The target was restriction endonuclease subunit R from Bacteroidota, possibly a single domain of it: MSQIDLLKYSQEVKISKVEGKSYIYDVIRKKDIVLQPEELVRQCAVLYLIHELEISKNLIRVEKGIKVNGLFRRCDIIVYDRNGIPLLIVECKRPNQAVNQKVFNQIAMYNIPLQVPYLMLTNGSTNYFCSINFEESNYKFLEELPKYEKLNGKS

The starting binder was a nanobody of 119 residues: QVQLQESGGGLVQAGGSLRLSCAASGSILRIKATGWYRQAPGKLRELVAAIGKSGAADYADSVKGRFTISRDNAKNTVYLQMNSLKAEDTAVYYCNAITKRNRAVGFYWGQGTQVTVSS

The predicted pose of the binder on its target:
Amino acid sequence: MSQIDLLKYSQEVKISKVEGKSYIYDVIRKKDIVLQPEELVRQCAVLYLIHELEISKNLIRVEKGIKVNGLFRRCDIIVYDRNGIPLLIVECKRPNQAVNQKVFNQIAMYNIPLQVPYLMLTNGSTNYFCSINFEESNYKFLEELPKYEKLNGKS
Amino acid sequence: QVQLQESGGGLVQAGGSLRLSCAASGSILRIKATGWYRQAPGKLRELVAAIGKSGAADYADSVKGRFTISRDNAKNTVYLQMNSLKAEDTAVYYCNAITKRNRAVGFYWGQGTQVTVSS
Repeated sequence: MSQIDLLKYSQEVKISKVEGKSYIYDVIRKKDIVLQPEELVRQCAVLYLIHELEISKNLIRVEKGIKVNGLFRRCDIIVYDRNGIPLLIVECKRPNQAVNQKVFNQIAMYNIPLQVPYLMLTNGSTNYFCSINFEESNYKFLEELPKYEKLNGKS
Repeated sequence: QVQLQESGGGLVQAGGSLRLSCAASGSILRIKATGWYRQAPGKLRELVAAIGKSGAADYADSVKGRFTISRDNAKNTVYLQMNSLKAEDTAVYYCNAITKRNRAVGFYWGQGTQVTVSS
């Protein structure tokens, strides 16, 4: 696991307040969304992908479905390669929700059939990264994700 | 590598019981956890119960109090005792093993055994 603090990006999110409710601006969907703990983690994760991994916003989708072999899976964040094929799935949890090896194994197990080569799980402060080998039905831990150009240059 | 063979499935009336068995062979020393999953048509496989090397067991909320997972290390076999069966328990039940070697985590599956609960 990684202890990178994605919540440091909370200083860069745009928060507004209307009639006592707080809203967070979603830079991908280009709209204000009611601020909830998981949404803060999702937006911080998006900024991490853009700034640290240098991923273009037009390659990122949020709360998007993937259909594989007749099964539907809704994903928190999907990053695509330049041909429109899913490259990385990010699953987000609230900051106080436990993220550990057992949780990650369950998420990885369900993501292997999607044949998406990279997987990330985060609650904002605890992170798991892996590369998935669908053919061998396993994953390998990564201490961090590489930048987009290396993610996309897999061979 | 790890091979898993399930047995013990079948047709049973609601309120009845079944005991599933999963025999493991191959590289069994790498196994960190063994468990049971089930899959109804058109749904994803879901965890039913798992047991780790320590003997600690985890259960899905829907089966707590009705199902018991146990292990016989001498036979390299994991059991799922299913009591008070309901129609909603109807599914193909798969044995699963989680292995670890260095930084890689692997998942192995059996072929599955059908459990059908009639009302």

Residues are numbered sequentially along each chain, rather than by an antibody scheme. All structures and binding effects here were computed and would need confirming by experiment.

The site combined a helical face of the target, from Gln101 to Leu114, with a strand running from Ser137 to Phe141. The binder's CDR3 lay along that strand, with the backbones of Arg103, Val105 and Phe107 hydrogen-bonded to target Phe141, Tyr139 and Ser137, respectively. On the helical face, binder Tyr37, Ile98, Phe107 and Trp109 gathered around target Met109, while Asp58 in CDR2 formed a salt bridge with target Lys102.

## Trial 1: CDR2

Given Gly52Gln + Ser54Asp + Asp58Ala, the binder was predicted to bind the target better. Positions 52 and 54 had made no stable contact. Now Gln52 rested against target Lys102 and hydrogen-bonded to its backbone and to target Asn105, while Asp54 took over the salt bridge to Lys102, leaving Ala58 just grazing target Gln106.

The pose shifted, with binder Tyr37 trading its hydrogen bond to target Gln106 for one to the Met109 backbone. The richer polar network probably helped, though the substitutions could not be credited separately. This variant became the incumbent.

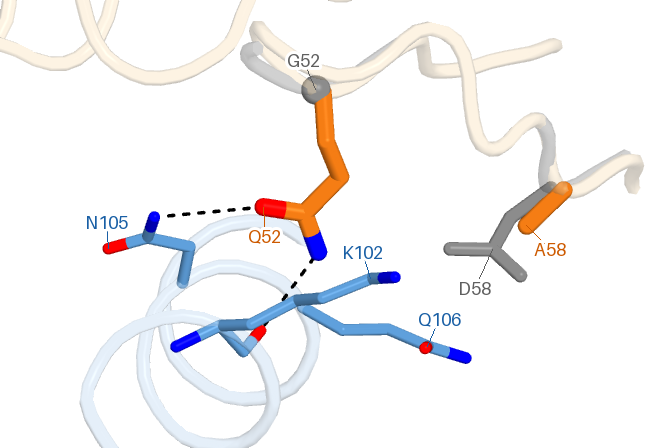
Gly52Gln and Asp58Ala near target Lys102, Asn105 and Gln106, with the old binder laid onto the new pose; old side chains are gray, new ones orange and target residues blue. Dashes in these pictures mark polar contacts in a single prediction; the discussion ignores those that don't recur across predictions.

## Trial 2: CDR3

The Lys100Glu + Arg103Gly variant lost a great deal of predicted affinity. Binder Lys100 had packed and hydrogen-bonded with target Gln101, whereas Glu100 found no lasting partner. Gly103 gave up the backbone hydrogen bond to target Phe141. Either change could have loosened the loop, and neither was kept.

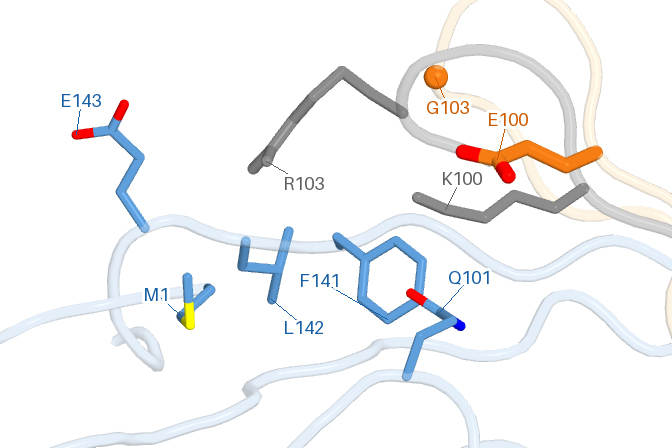
Arg103Gly and Lys100Glu, with target Gln101, Phe141 and Glu143.

## Trial 3: CDR2 and CDR3

In the model, Ala56Pro + Tyr59Leu + Phe107Val seemed to bind far less strongly than the incumbent. The variant could not be placed reliably, so it had no new contacts to read. Binder Ala56 and Tyr59 had been peripheral, but Phe107 had lain against target Ile112, Phe134 and Ser137 through Tyr139. Losing that ring was the obvious suspect, although proline might also have distorted CDR2.

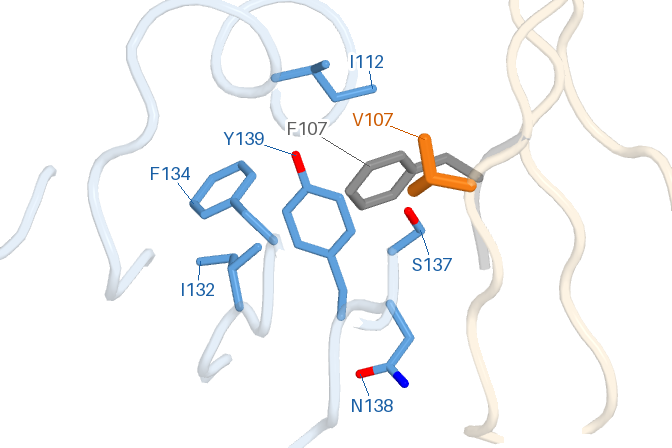
Phe107Val laid onto the earlier design's pose, among target Ile112, Ile132, Phe134 and Tyr139.

## Trial 4: CDR2 and CDR3

With Asp54Trp + Val105Asn applied, predicted binding was reduced. The uncharged Trp54 could not maintain the salt bridge to target Lys102. Binder Val105 had nestled among target Phe104, Tyr139 and Phe141; asparagine kept the backbone pairing and packing with Tyr139 and added hydrogen bonds to target Asn105 and Tyr139. Those polar gains apparently did not repay the lost charge pair and hydrophobic contact, and the incumbent stood.

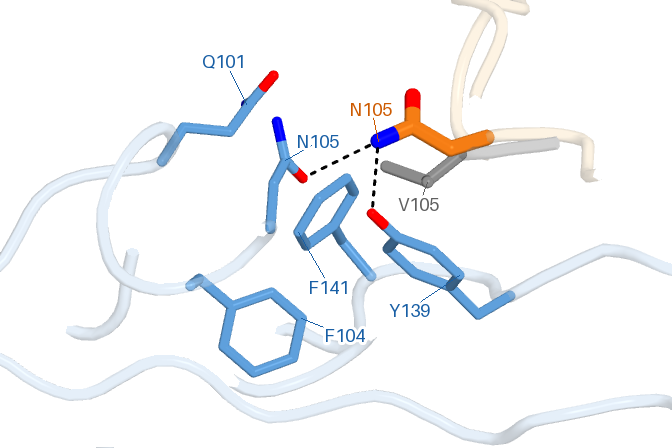
Val105Asn beside target Phe104, Asn105, Tyr139 and Phe141.

## Trial 5: position 104

Ala104Thr gave a better predicted binder. Alanine had only brushed target Tyr139 and Phe141, while threonine packed against target Asn138. A small, beta-branched residue also favors an extended backbone, which may have suited a segment paired with a strand. Thr104 was carried forward.

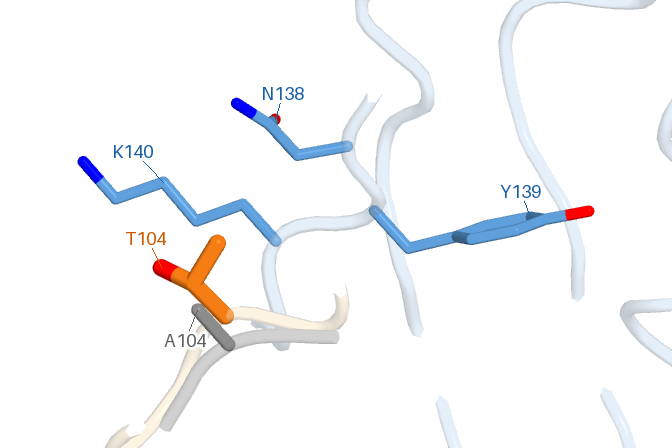
Ala104Thr alongside target Asn138, Tyr139 and Lys140.

## Trial 6: position 103

Given Arg103Gly alone, the binder was expected to bind much worse. The backbone hydrogen bond to target Phe141 disappeared again, and binder Phe107 lost contact with target Phe134. Glycine has the backbone atoms to make that bond, so its flexibility may have been the problem. This substitution could by itself have accounted for the result in trial 2, and Arg103 stayed.

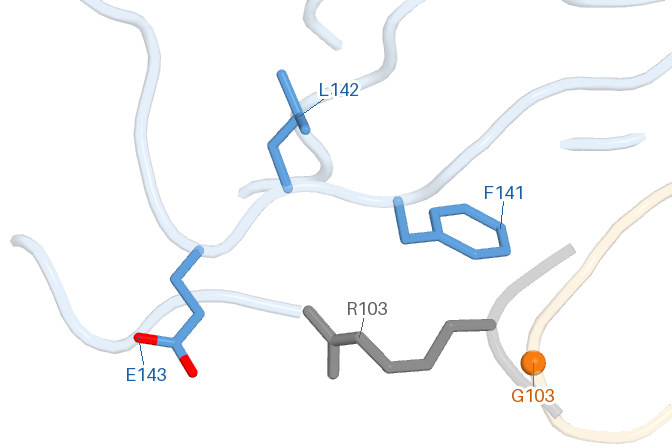
Arg103Gly near target Phe141, Leu142 and Glu143.

## Trial 7: position 99

The Thr99Ala variant gained predicted affinity and became the incumbent. Neither residue held any contact with the target, so the effect was presumably indirect. Binder Arg101 gained a hydrogen bond to the target Ser137 backbone and Thr104 reached target Lys140, but Lys100 let go of target Gln101 and Arg103 lost its backbone bond to target Phe141. That bond was evidently dispensable here, and the contacts did not clearly explain the gain.

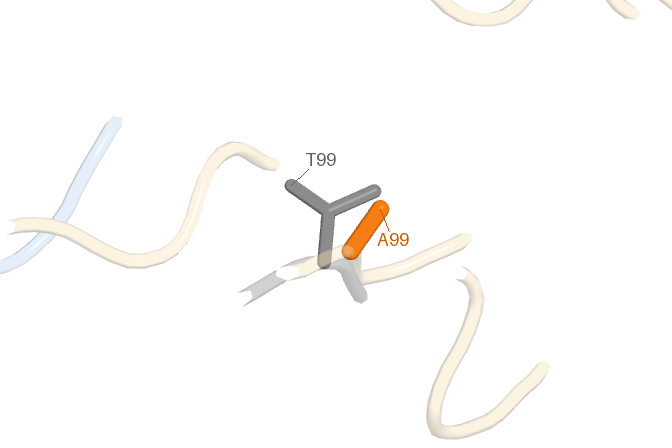
Thr99Ala, with no target residue close enough to be drawn.

## Trial 8: positions 104 and 107

Thr104Gly + Phe107Glu appeared, by prediction, to bind far more weakly than the incumbent, and no trustworthy pose emerged. Glycine removed the side chain that had met target Asn138 and Lys140. Glutamate put a charge where the binder's ring had sat against target Ile112, Ile132 and Phe134, a hydrophobic patch unlikely to repay the cost of stripping water from it. Both were discarded.

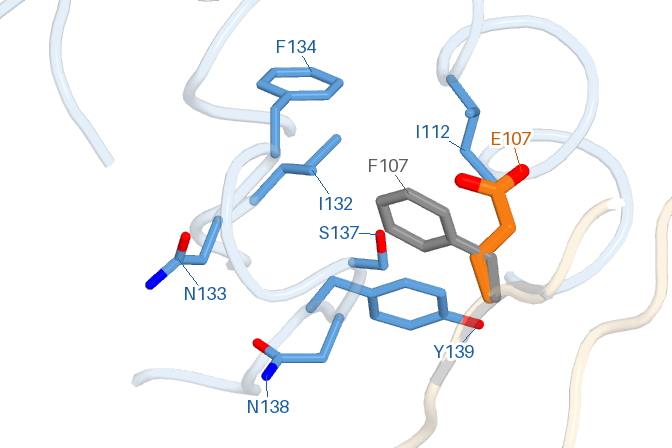
Thr104Gly's companion substitution Phe107Glu, laid onto the earlier design's pose near target Ile112, Ile132 and Phe134.

## Trial 9: positions 103 and 107

With Arg103Gly + Phe107Leu applied, modelled binding was sharply reduced, and the nanobody adopted a different pose. Position 103, which had only skimmed target Lys140, made no contact. Leu107 left the patch and the backbone bond to target Ser137, landing on target Asn69 and Pro113. Since Arg103Gly had already been costly alone, leucine's share was uncertain. The incumbent remained.

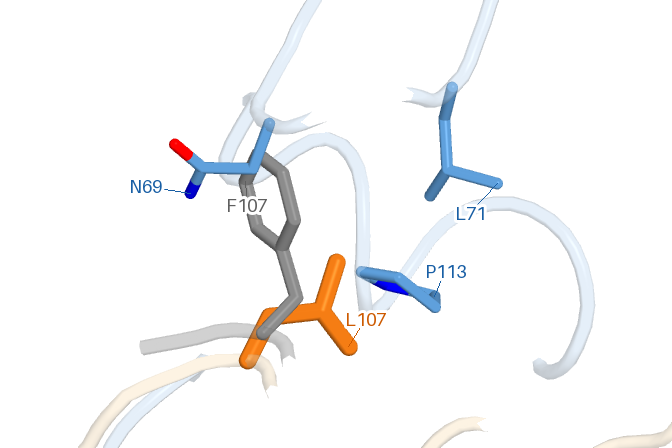
Phe107Leu with target Asn69, Leu71 and Pro113, the old binder laid onto the new pose.

## Trial 10: position 104

Thr104His made a much worse predicted binder. Histidine still touched target Lys140 but no longer Asn138, and binder Arg101 lost its hydrogen bond to the target Ser137 backbone. The bulkier ring may have fitted this strand less well, although the contact changes were modest for so large a drop. Threonine was retained.

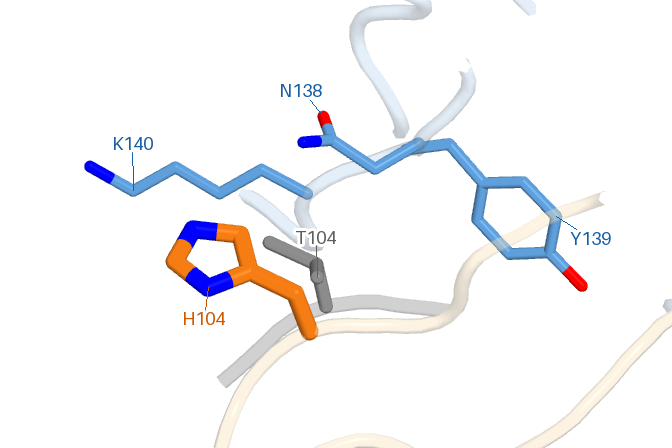
Thr104His against target Asn138, Tyr139 and Lys140.

## Trial 11: position 107

If given Phe107Ile, the binder was likely to bind far worse. Isoleucine preserved the backbone bond to target Ser137 and the contact with Ile112, but did not reach target Ile132 or Phe134. Farther away, binder Gln52 lost its bond to the target Lys102 backbone, and Ile98 came off target Asn105. This isolated change suggested that hydrophobicity was insufficient without the reach and flat shape of phenylalanine, which was kept.

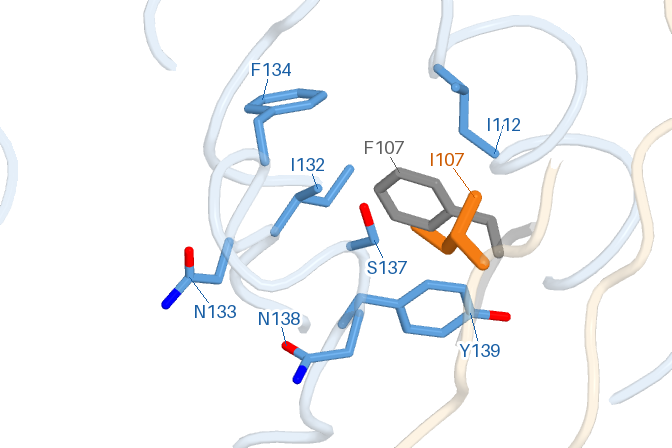
Phe107Ile among target Ile112, Ile132, Phe134, Ser137 and Tyr139.

## Trial 12: positions 98 and 107

The Ile98Gly + Phe107Trp variant suffered a large loss of predicted affinity, with no dependable placement on the target. Glycine removed the side chain that had covered target Asn105 and Met109, and tryptophan may have been too large for the space beside target Ile112 and Ile132. The two effects could not be separated, and neither substitution went forward.

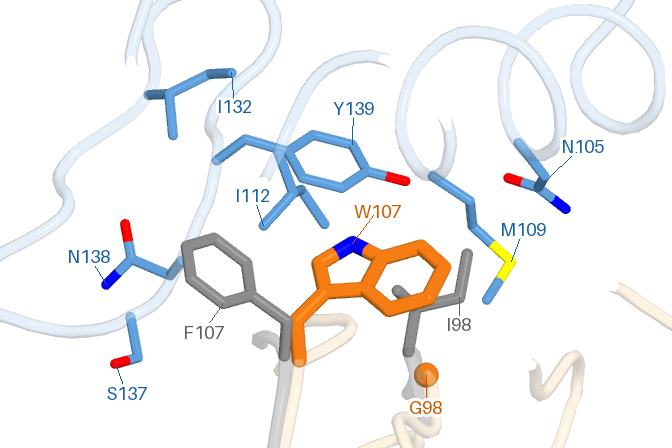
Phe107Trp and Ile98Gly laid onto the earlier design's pose, with target Asn105, Met109, Ile112 and Ile132.

## Trial 13: positions 50 and 106

Ala50Met + Gly106Ser seemed in the model to bind more strongly than the incumbent, and replaced it. Binder Ala50 had touched target Met109; the longer, flexible methionine also reached target Gln106. Ser106, like glycine, hardly met target Ser137 and Asn138, but might have steadied CDR3.

Binder Lys100 regained its hydrogen bond to target Gln101 and Arg103 its backbone bond to target Phe141, although Phe107 lost target Phe134 and Arg101 released target Ser137. Neither substitution was tested alone.

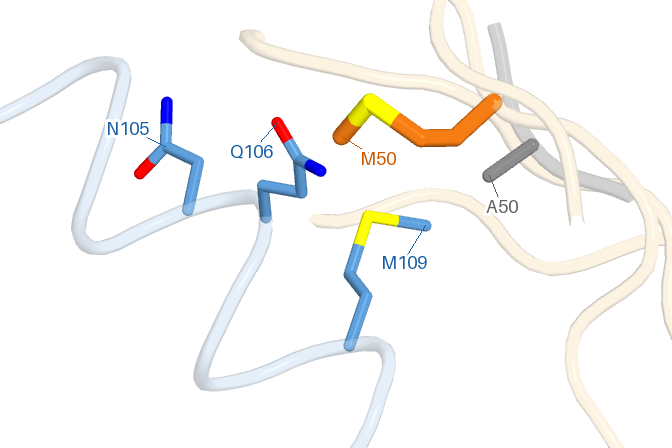
Ala50Met near target Asn105, Gln106 and Met109.

## Trial 14: position 105

With Val105Arg applied, binding was predicted to be greatly reduced. Binder Val105 had paired with the backbone of target Tyr139 and packed against Tyr139 and Phe141. Arginine held no contact, and the nanobody settled in another pose. A long, charged side chain probably could not be housed among those aromatic rings, so valine stayed.

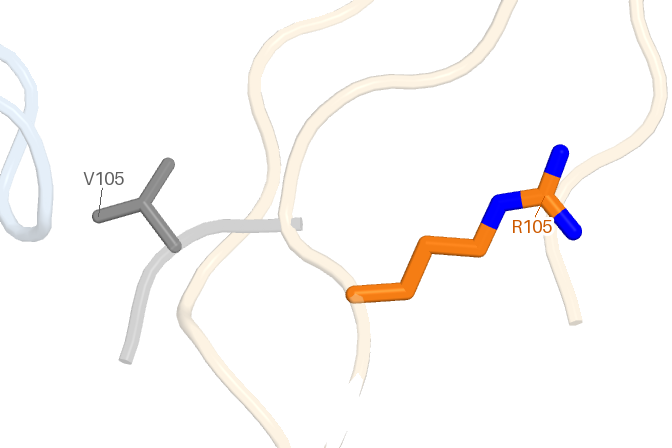
Val105Arg, with the old binder laid onto the new pose and no target residue near enough to draw.

## Trial 15: position 56

Ala56Glu brought essentially no change in predicted binding. Alanine had scarcely reached target Lys102, whereas glutamate packed against it and formed a salt bridge. Binder Asp54 already paired with that lysine, so another acid may have added little beyond its cost in desolvation. The incumbent kept Ala56.

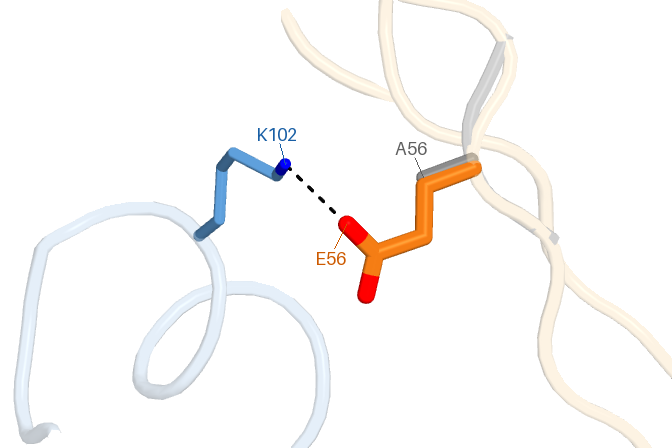
Ala56Glu beside target Lys102.

## Trial 16: position 52

Given Gln52Ala, the binder was expected to bind much worse. Alanine lost all of glutamine's contacts with target Lys102 and Asn105. The pose shifted, undoing the hold of binder Tyr37 on the target Met109 backbone and Pro113, and binder Arg45 returned to its original bond with target Tyr110. This partial reversal of trial 1 suggested that Gln52 helped set the nanobody's orientation. It was retained.

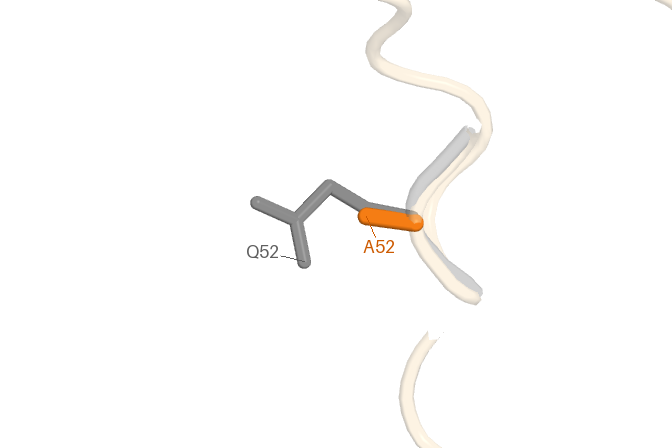
Gln52Ala, the old binder laid onto the new pose, with no target residue within drawing distance.

## Trial 17: position 34

The Thr34Ile variant kept about the same predicted affinity. Both side chains at this CDR1 position lay at the fringe of target Met109, so the added hydrophobicity apparently found nothing to bury. The substitution was not adopted.

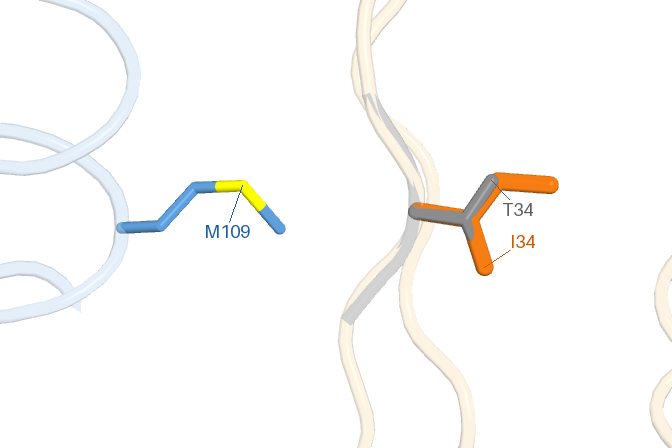
Thr34Ile near target Met109.

## Trial 18: positions 54 and 106

Asp54Asn + Ser106Met seemed, as computed, to bind far less strongly than the incumbent. Asparagine still lay against target Lys102 but could not form the salt bridge, and Met106 gained packing on target Asn138. The lost charge pair was a plausible cause, in line with trial 4, but a penalty from methionine could not be excluded. Both were dropped.

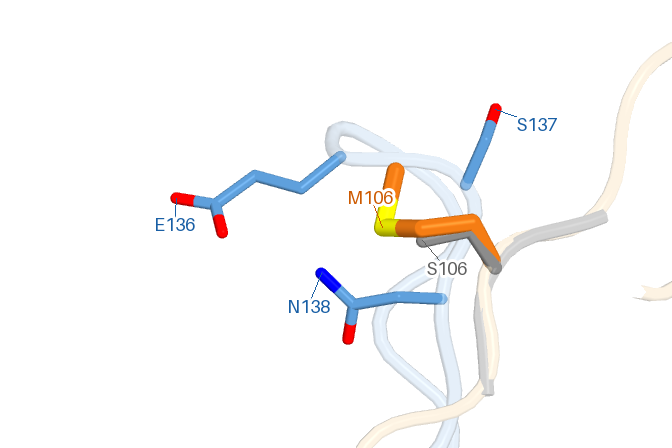
Ser106Met beside target Glu136, Ser137 and Asn138.

## The final design

The best design overall came from trial 13 and carried Ala50Met + Gly52Gln + Ser54Asp + Asp58Ala + Thr99Ala + Ala104Thr + Gly106Ser. It was predicted to bind far better than the start, with a confidently modelled interface.

Its sequence was: QVQLQESGGGLVQAGGSLRLSCAASGSILRIKATGWYRQAPGKLRELVAMIQKDGAAAYADSVKGRFTISRDNAKNTVYLQMNSLKAEDTAVYYCNAIAKRNRTVSFYWGQGTQVTVSS

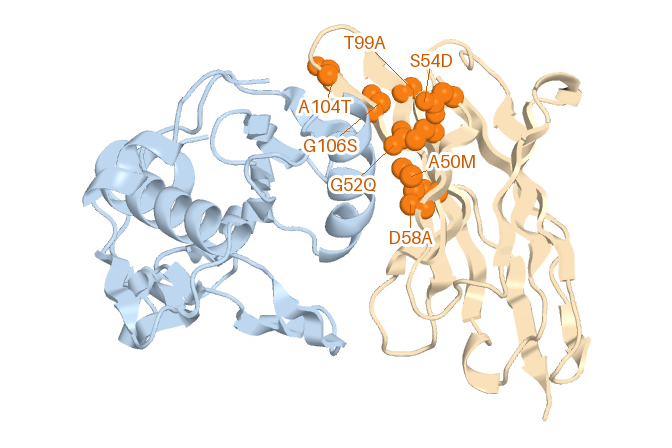
The whole final complex, with the target in pale blue, the binder in pale orange and side chains that differ from the start as orange spheres.

## What this target wants

Along the target's Ser137 to Phe141 strand, the predictions favored an extended CDR3 paired backbone to backbone. Binder position 107 needed phenylalanine against target Ile112 and Ile132, position 105 a compact hydrophobe against Tyr139 and Phe141, and position 104 a small branched residue such as threonine. Arginine suited position 103, where it finally formed a salt bridge with target Glu143, and alanine suited 99.

On the helical face, they favored binder Gln52 bonded to target Lys102 and Asn105 and, less certainly, an acid at 54. Binder Tyr37, Leu47, Met50 and Ile98 covered target Met109, while framework Leu44 rested on target Val68, Leu71 and Leu114.

The predictions argued against glycine at binder position 103, histidine at 104, arginine at 105 and alanine at 52, and no variant replacing Phe107 fared well. An extra acid at 56 or more hydrophobicity at 34 brought no predicted benefit.